The chemical problem at this site was how to cover a mixed surface: exposed hydrophobic side chains on the strands, charged ones on a neighbouring helix, and a C-terminal tail that offers mostly backbone. The target was an archaeal MoaD/ThiS family protein from a Thermoprotei archaeon, and the binder was a nanobody.

Target sequence: MIVNDSSMRLYVRFYARIKEEMGREAVNLNVKGSAMNIIDLLRILSKDKKMRKGTLIDYYLQGKLLIAVNEEIIRRNEEGKLILKDGDIIDIMPLPSGG

Starting nanobody: QVQLVESGGGLVQAGASLRLSCAASGSISSSSILYMGWYRQAPGKQRELVAAINTVLDTINYADSVKGRFTISRDRAKNMVYLQMNSLKPEDTAVYYCNFELPYSSGLPDSWGQGTQVTVSS

Co-folded model of the target and the binder:
Amino acid sequence: MIVNDSSMRLYVRFYARIKEEMGREAVNLNVKGSAMNIIDLLRILSKDKKMRKGTLIDYYLQGKLLIAVNEEIIRRNEEGKLILKDGDIIDIMPLPSGG
Amino acid sequence: QVQLVESGGGLVQAGASLRLSCAASGSISSSSILYMGWYRQAPGKQRELVAAINTVLDTINYADSVKGRFTISRDRAKNMVYLQMNSLKPEDTAVYYCNFELPYSSGLPDSWGQGTQVTVSS
Repeated sequence: MIVNDSSMRLYVRFYARIKEEMGREAVNLNVKGSAMNIIDLLRILSKDKKMRKGTLIDYYLQGKLLIAVNEEIIRRNEEGKLILKDGDIIDIMPLPSGG
Repeated sequence: QVQLVESGGGLVQAGASLRLSCAASGSISSSSILYMGWYRQAPGKQRELVAAINTVLDTINYADSVKGRFTISRDRAKNMVYLQMNSLKPEDTAVYYCNFELPYSSGLPDSWGQGTQVTVSS
């Protein structure tokens, strides 16, 4: 018997120092589960690689990331509410550097 | 290698306008830049971000102190970045710099141009 859980393909792109810390500019993820939010995604990505100063989730918790889904910026404190869908494109980038 | 040259500064009275330009001294692809930004440094203070364009999302970020008065823009064909500064105040007095955050770097480059001086008298 085949249990057909929902699965989704996510295309995640990394920019600037985030790309350097991840060691790649993009990943394709194929994940199971129908209720995956941005926080869940960040935790999965953080487990794949360790960063020098911390993980991707640590950057998020420090307020240092700008995240967009399908070119729409996700507002602070809404990352846990947005449920990702099959085919979503996620851009993960730093905030602009200060002087 | 690309070098950035700021121009357009000057001495003006409060309430006046100035338009700053940032020119690249070489050919760069706009797809190789994440942020295009203007920064300023007043004497005895740290350099601060004034405005930045996110080239992926075409969104703009302004410092609170300049919001509503300054406008950043770019000419994609010429790889030029501009800062229109209206309703200038004496506290806007600073050396203004442009810089780019590249997609593969750990932030802004360590190198800065000479900048362009903006002086606003009361």

All structures and outcomes here reflect a model's predictions, not lab measurements. Numbering is sequential along each chain, with no antibody scheme. Substitutions are always in the binder, and each mutant was built on and compared with the reference, meaning the best design up to that point.

What S106->R with G107->F produced was weaker predicted binding. Binder S106 had hydrogen-bonded to target E20, while G107 grazed target R17 and S97. The mutant had no reliable pose, perhaps because this turn could not accommodate the added bulk.

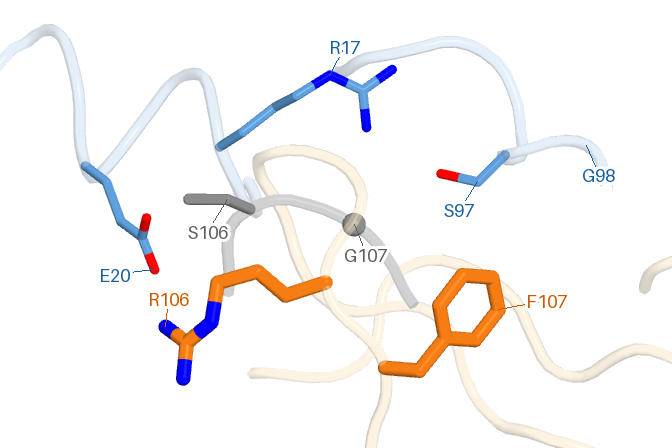
G107->F and S106->R on the earlier pose near target R17, E20 and S97, with old side chains gray, new ones orange and target residues blue. Here and below, any dashes link polar atoms that lie close in one sampled model; some don't hold up in repeat predictions, and the text doesn't count them.

For the Y35->I, S106->R mutant, expected binding was far weaker than the reference's. Binder Y35 had hydrogen-bonded to the backbone of target P94 and rested on L95 and P96. Isoleucine cannot supply that side-chain bond, and the serine was missing too. No dependable pose emerged.

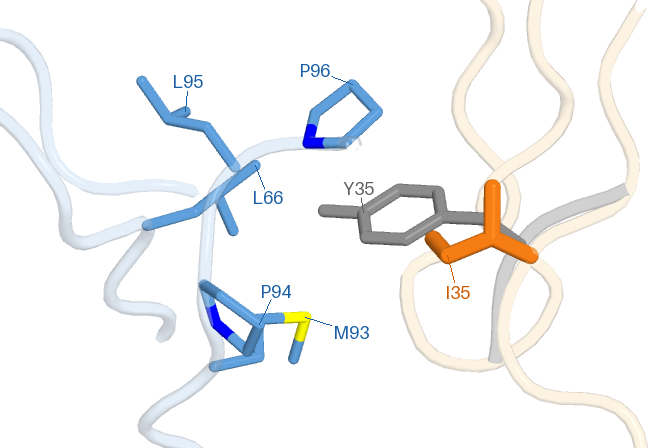
Y35->I on the earlier pose, near target P94, L95 and P96.

Honestly, L102->I with Y104->W looked like a wash in the prediction. Position 102 lost a faint touch on target A16, and 104 traded packing on K19 for a brush with E20. Hydrogen bonds from binder P103 and S105 disappeared, possibly offset by L34 and L49 settling against target A16 and G98.

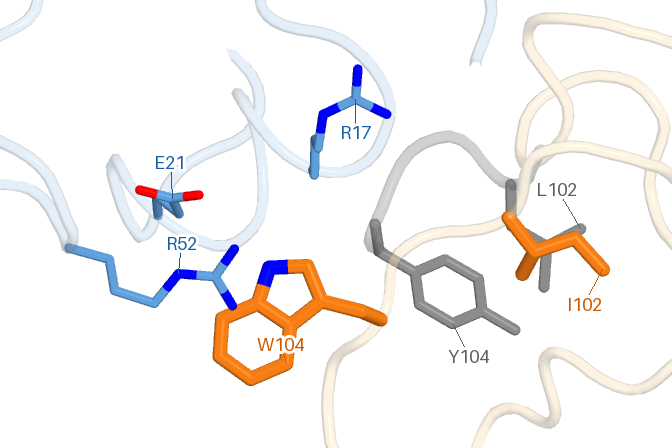
Y104->W and L102->I near target R17, E21 and R52, with the old binder laid onto the new pose.

Carrying L57->F and P103->L, the binder was predicted to attach about as firmly as before. F57 kept leucine's contacts with target A68, E71, I73 and M93 and added D91. L103 retained the backbone bond to target A16 and reached Y15. The extra contact brought no evident gain, so the starting design remained the reference.

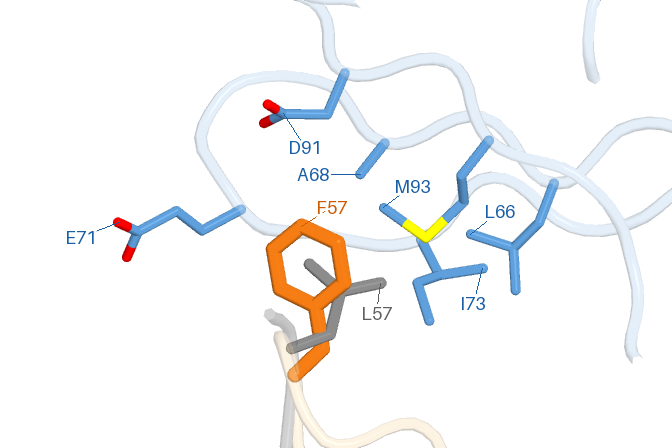
L57->F among target A68, E71, I73, D91 and M93.

N61->F, Y104->H and S105->R together were predicted to enhance affinity, and became the reference. Binder N61 had hardly reached target P96, whereas F61 lay against L66, L95 and P96. H104 and R105 kept only light contacts, giving up packing on target K19 and a bond to E20. Covering the hydrophobic patch seemed the likeliest benefit, though no mutant isolated it.

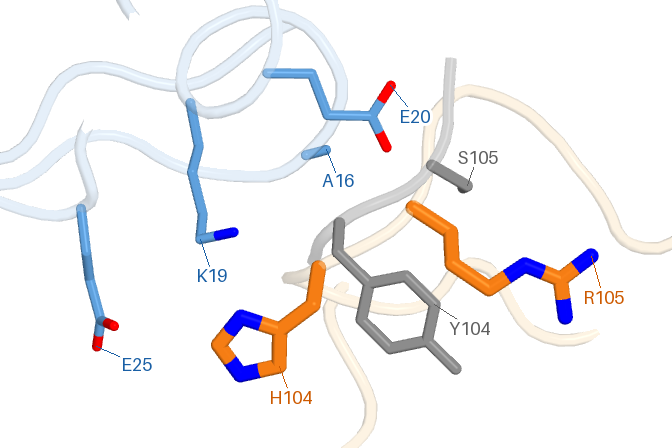
S105->R and Y104->H near target A16, K19, E20 and E25.

P103->V with R105->S gave tighter predicted binding, and both were carried forward. V103 preserved the backbone bond to target A16 and added packing on Y15. The restored S105 paired backbone to backbone with target R17, which arginine had only skimmed. L103 had also reached Y15 without an overall gain, so that contact may not be the whole explanation.

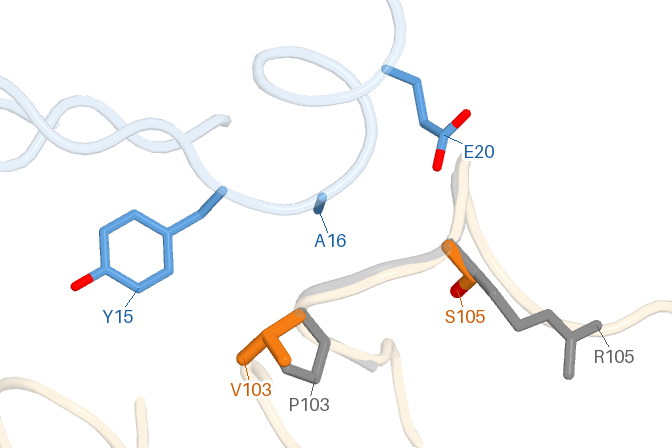
P103->V and R105->S beside target Y15, A16 and E20.

With A52->R and L57->P, expected binding fell far below the reference's. Binder A52 had sat against target P96, and L57 had spanned L66, A68, E71, I73 and M93. Arginine may have crowded the tail, or proline distorted CDR2; the model could not place the mutant confidently.

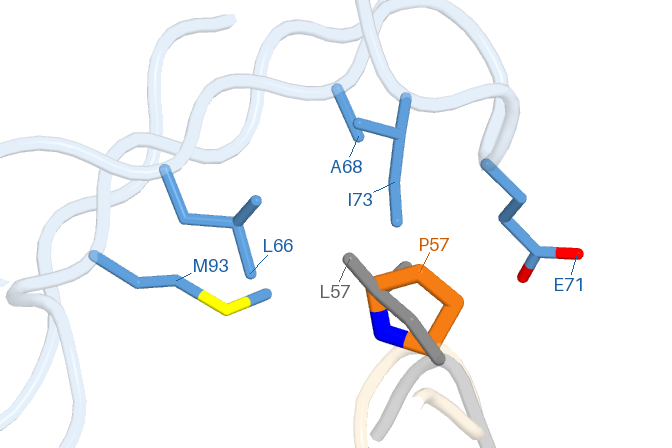
L57->P on the earlier pose, near target L66, A68, E71, I73 and M93.

L34->F with E101->Y looked like a big step backward in the model. Binder L34 had packed against target Y15 and P94, while E101 formed a salt bridge with R17 and hydrogen bonds with S97. Tyrosine lacks that charge, and phenylalanine needs more room. Either could explain the uncertain pose.

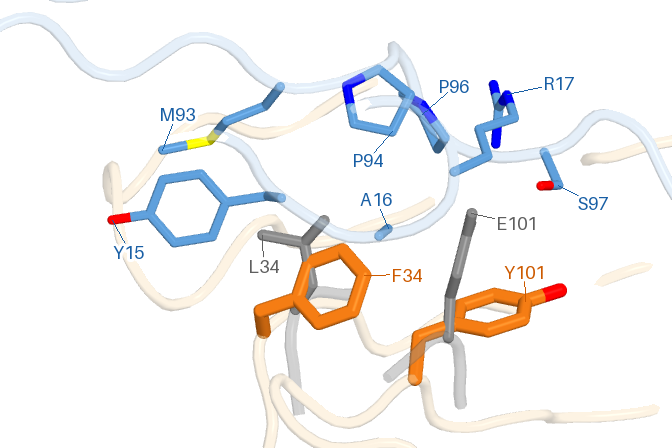
L34->F and E101->Y on the earlier pose, near target Y15, R17, P94 and S97.

Carrying Y35->D and A52->S, the binder was predicted to hold much less firmly. Both original residues had touched target P96. Polar replacements presumably suited its nonpolar ring poorly, and aspartate cannot normally donate a hydrogen bond to the P94 carbonyl. The pose was unresolved.

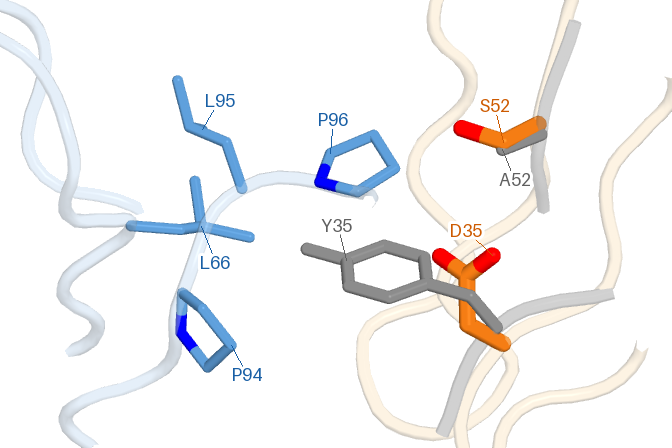
Y35->D and A52->S on the earlier pose, near target P94, L95 and P96.

The computed verdict on L102->I with L108->Y was reduced affinity. Neither new residue held a steady contact, whereas the leucines had grazed target A16 and packed on S97, respectively. Binder V103 also lost target Y15, and S105 its bond to R17, suggesting that CDR3 had shifted.

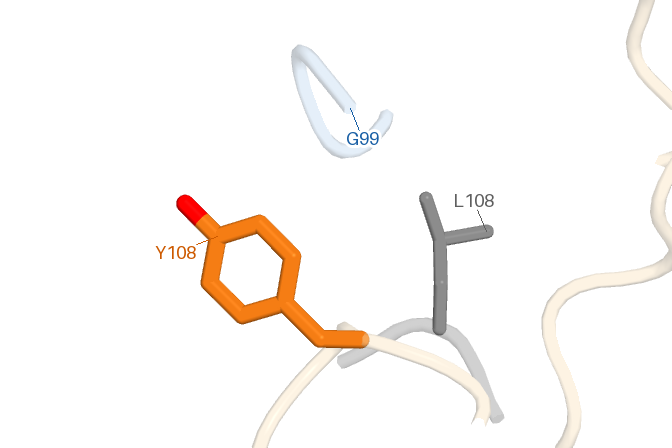
L108->Y near target G99, with the old binder laid onto the new pose.

What N54->T with L57->V produced was much weaker predicted binding. Binder N54 had lightly touched target L66 and M93, a patch that L57 also covered. Both replacements are beta-branched and together might have strained CDR2, but without a trustworthy pose that remained a guess.

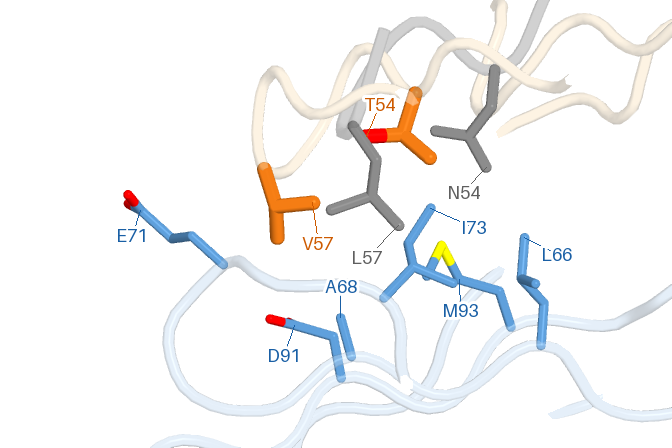
L57->V and N54->T near target L66, I73 and M93.

For L57->T with S105->H, expected binding was stronger, making this the new reference. T57 only skimmed the surface leucine had covered, and H105 exchanged the backbone bond to target R17 for a touch on A16. Meanwhile binder L34 gained packing on target M93, and N54 on L66. A subtle reseating may have helped, since the substituted residues' own contacts did not explain the gain.

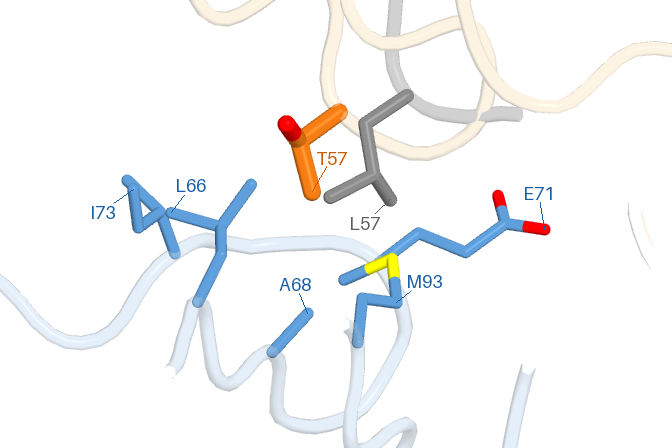
L57->T facing target L66, A68, E71, I73 and M93.

Honestly, A52->G with G107->N looked like a major setback in the prediction. Glycine removed the methyl group that had met target P96, while asparagine added a side chain where G107 had just touched target S97. No convincing pose remained, possibly because both spots required a close size match.

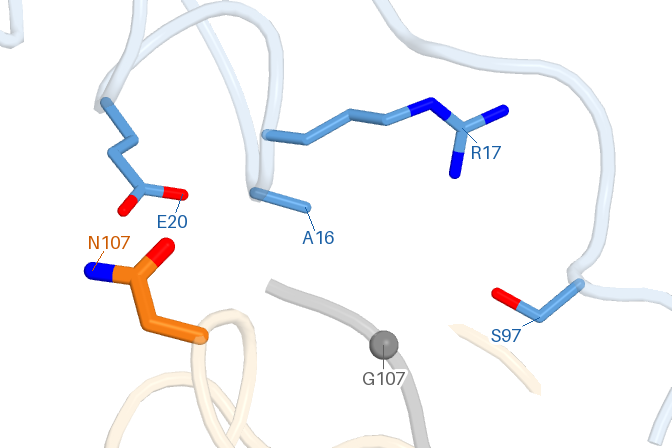
G107->N on the earlier pose, near target A16, R17, E20 and S97.

With Y35->R and F61->M, the binder was expected to attach far less firmly. Both aromatic rings had lain against target L95 and P96. Flexible chains, one of them charged, probably made a poorer cradle for the tail, and the model settled on no clear pose.

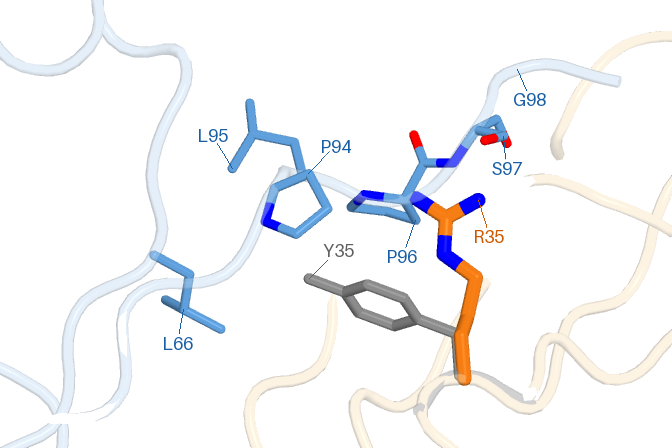
Y35->R on the earlier pose, near target P94, L95 and P96.

F61->V with G107->D was predicted to be strongly affinity-reducing. Valine was probably too short to bridge target L66, L95 and P96 as F61 had. Aspartate replaced the glycine beside target S97, bringing charge and less backbone freedom. The pose became unreliable.

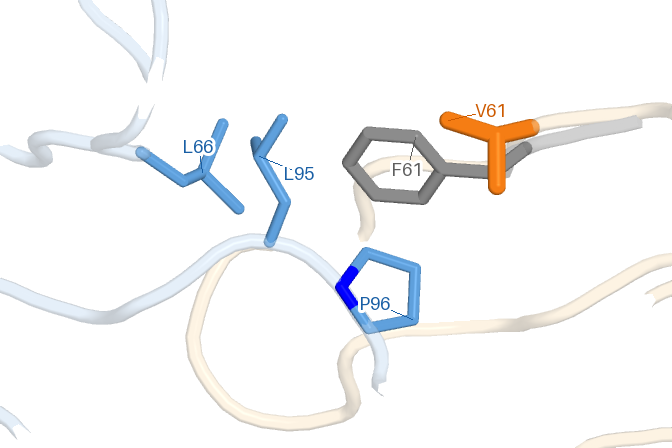
F61->V on the earlier pose, near target L66, L95 and P96.

Y35->R with L102->Y gave far weaker predicted binding. Binder L102 had only brushed target A16, so losing tyrosine's bond and packing along P94 to P96 was the more obvious suspect. Still, no firm pose was available to separate the effects.

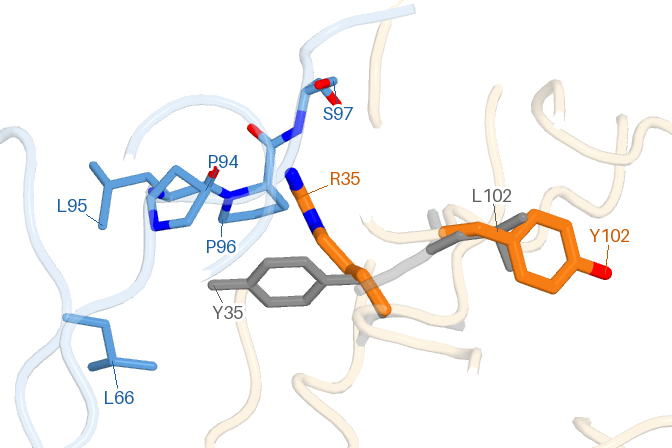
Y35->R and L102->Y on the earlier pose, near target L66, P94, L95 and P96.

For the L34->P, N54->D, V56->W mutant, expected binding was far below the reference's. The original residues had packed on target Y15, M93 and P94 (from 34), L66 (from 54), and Y15, D91 and M93 (from 56). A backbone constraint, a charge or a bulky ring could each have upset that fit and left the pose uncertain.

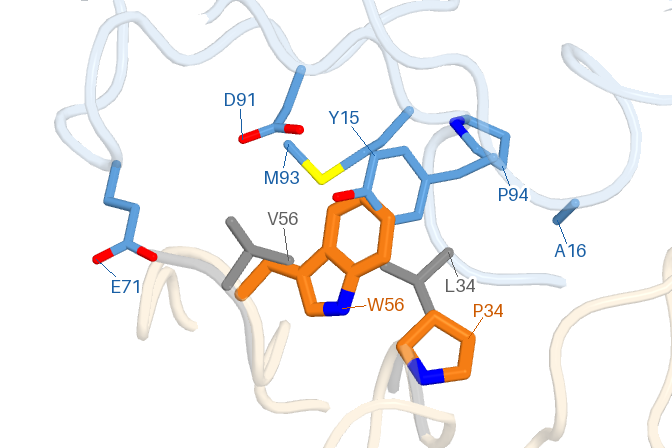
V56->W and L34->P on the earlier pose, near target Y15, D91, M93 and P94.

Y35->F, V56->P and F61->Y looked like a large step backward in the model. Position 35 lost the hydroxyl that could bond to target P94, while 61 gained one near the nonpolar L66, L95 and P96. Proline also replaced a valine packed on target Y15, D91 and M93, so the ill-defined pose could not be blamed on the hydroxyls alone.

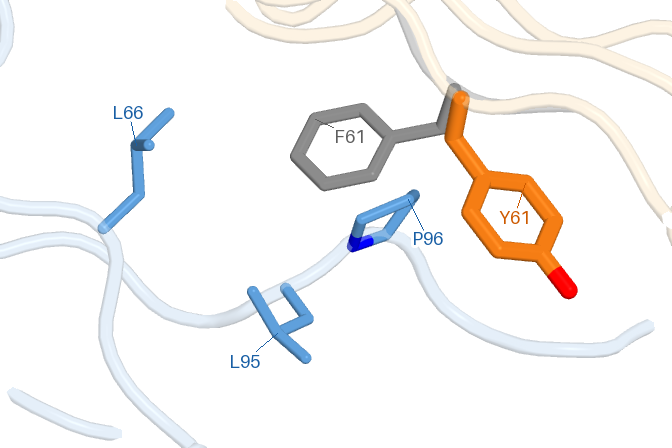
F61->Y on the earlier pose, near target L66, L95 and P96.

Carrying Y35->H, L102->T and H105->N, the binder was predicted to attach much less firmly. Binder L102 and H105 had only grazed target A16. Histidine's shorter reach may have failed to reproduce tyrosine's bond to target P94, though no credible pose confirmed this.

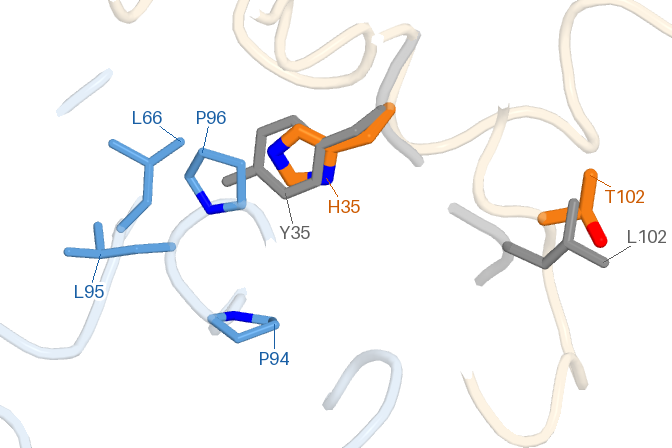
Y35->H and L102->T on the earlier pose, near target P94, L95 and P96.

The best design overall was therefore the L57->T, S105->H mutant, which also carried N61->F, P103->V and Y104->H. Its interface was confidently modelled, and its predicted binding was far better than the starting design's.

Final nanobody: QVQLVESGGGLVQAGASLRLSCAASGSISSSSILYMGWYRQAPGKQRELVAAINTVTDTIFYADSVKGRFTISRDRAKNMVYLQMNSLKPEDTAVYYCNFELVHHSGLPDSWGQGTQVTVSS

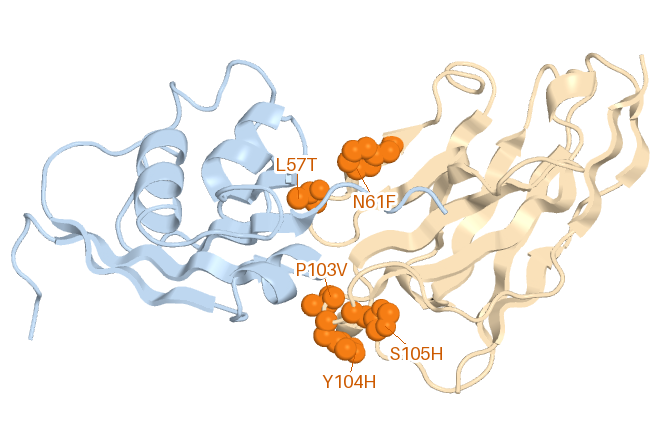
The whole final complex, with the target pale blue, the binder pale orange and side chains differing from the start as orange spheres.

What the predictions favored for this target was a close fit around its tail and the adjoining hydrophobic patch. That meant tyrosine at binder 35 to bond to target P94, phenylalanine at 61 across L66, L95 and P96, and a small alanine at 52 and leucine at 49 against P96. Aliphatic side chains at binder 34, 56 and 103 covered target Y15, with the first two also meeting M93, while N54 rested on target L66.

The polar edge favored glutamate at binder 101 for target S97, a backbone bond from 103 to A16, and serine at 106 for E20, with L108 packed on S97. Binder positions 57, 104 and 105 accepted varied side chains. The changes to avoid were replacing Y35 or F61, resizing A52, enlarging S106 or G107, and putting proline at 34, 56 or 57. Each was tested only alongside other substitutions, so these warnings remain inferences from predicted binding.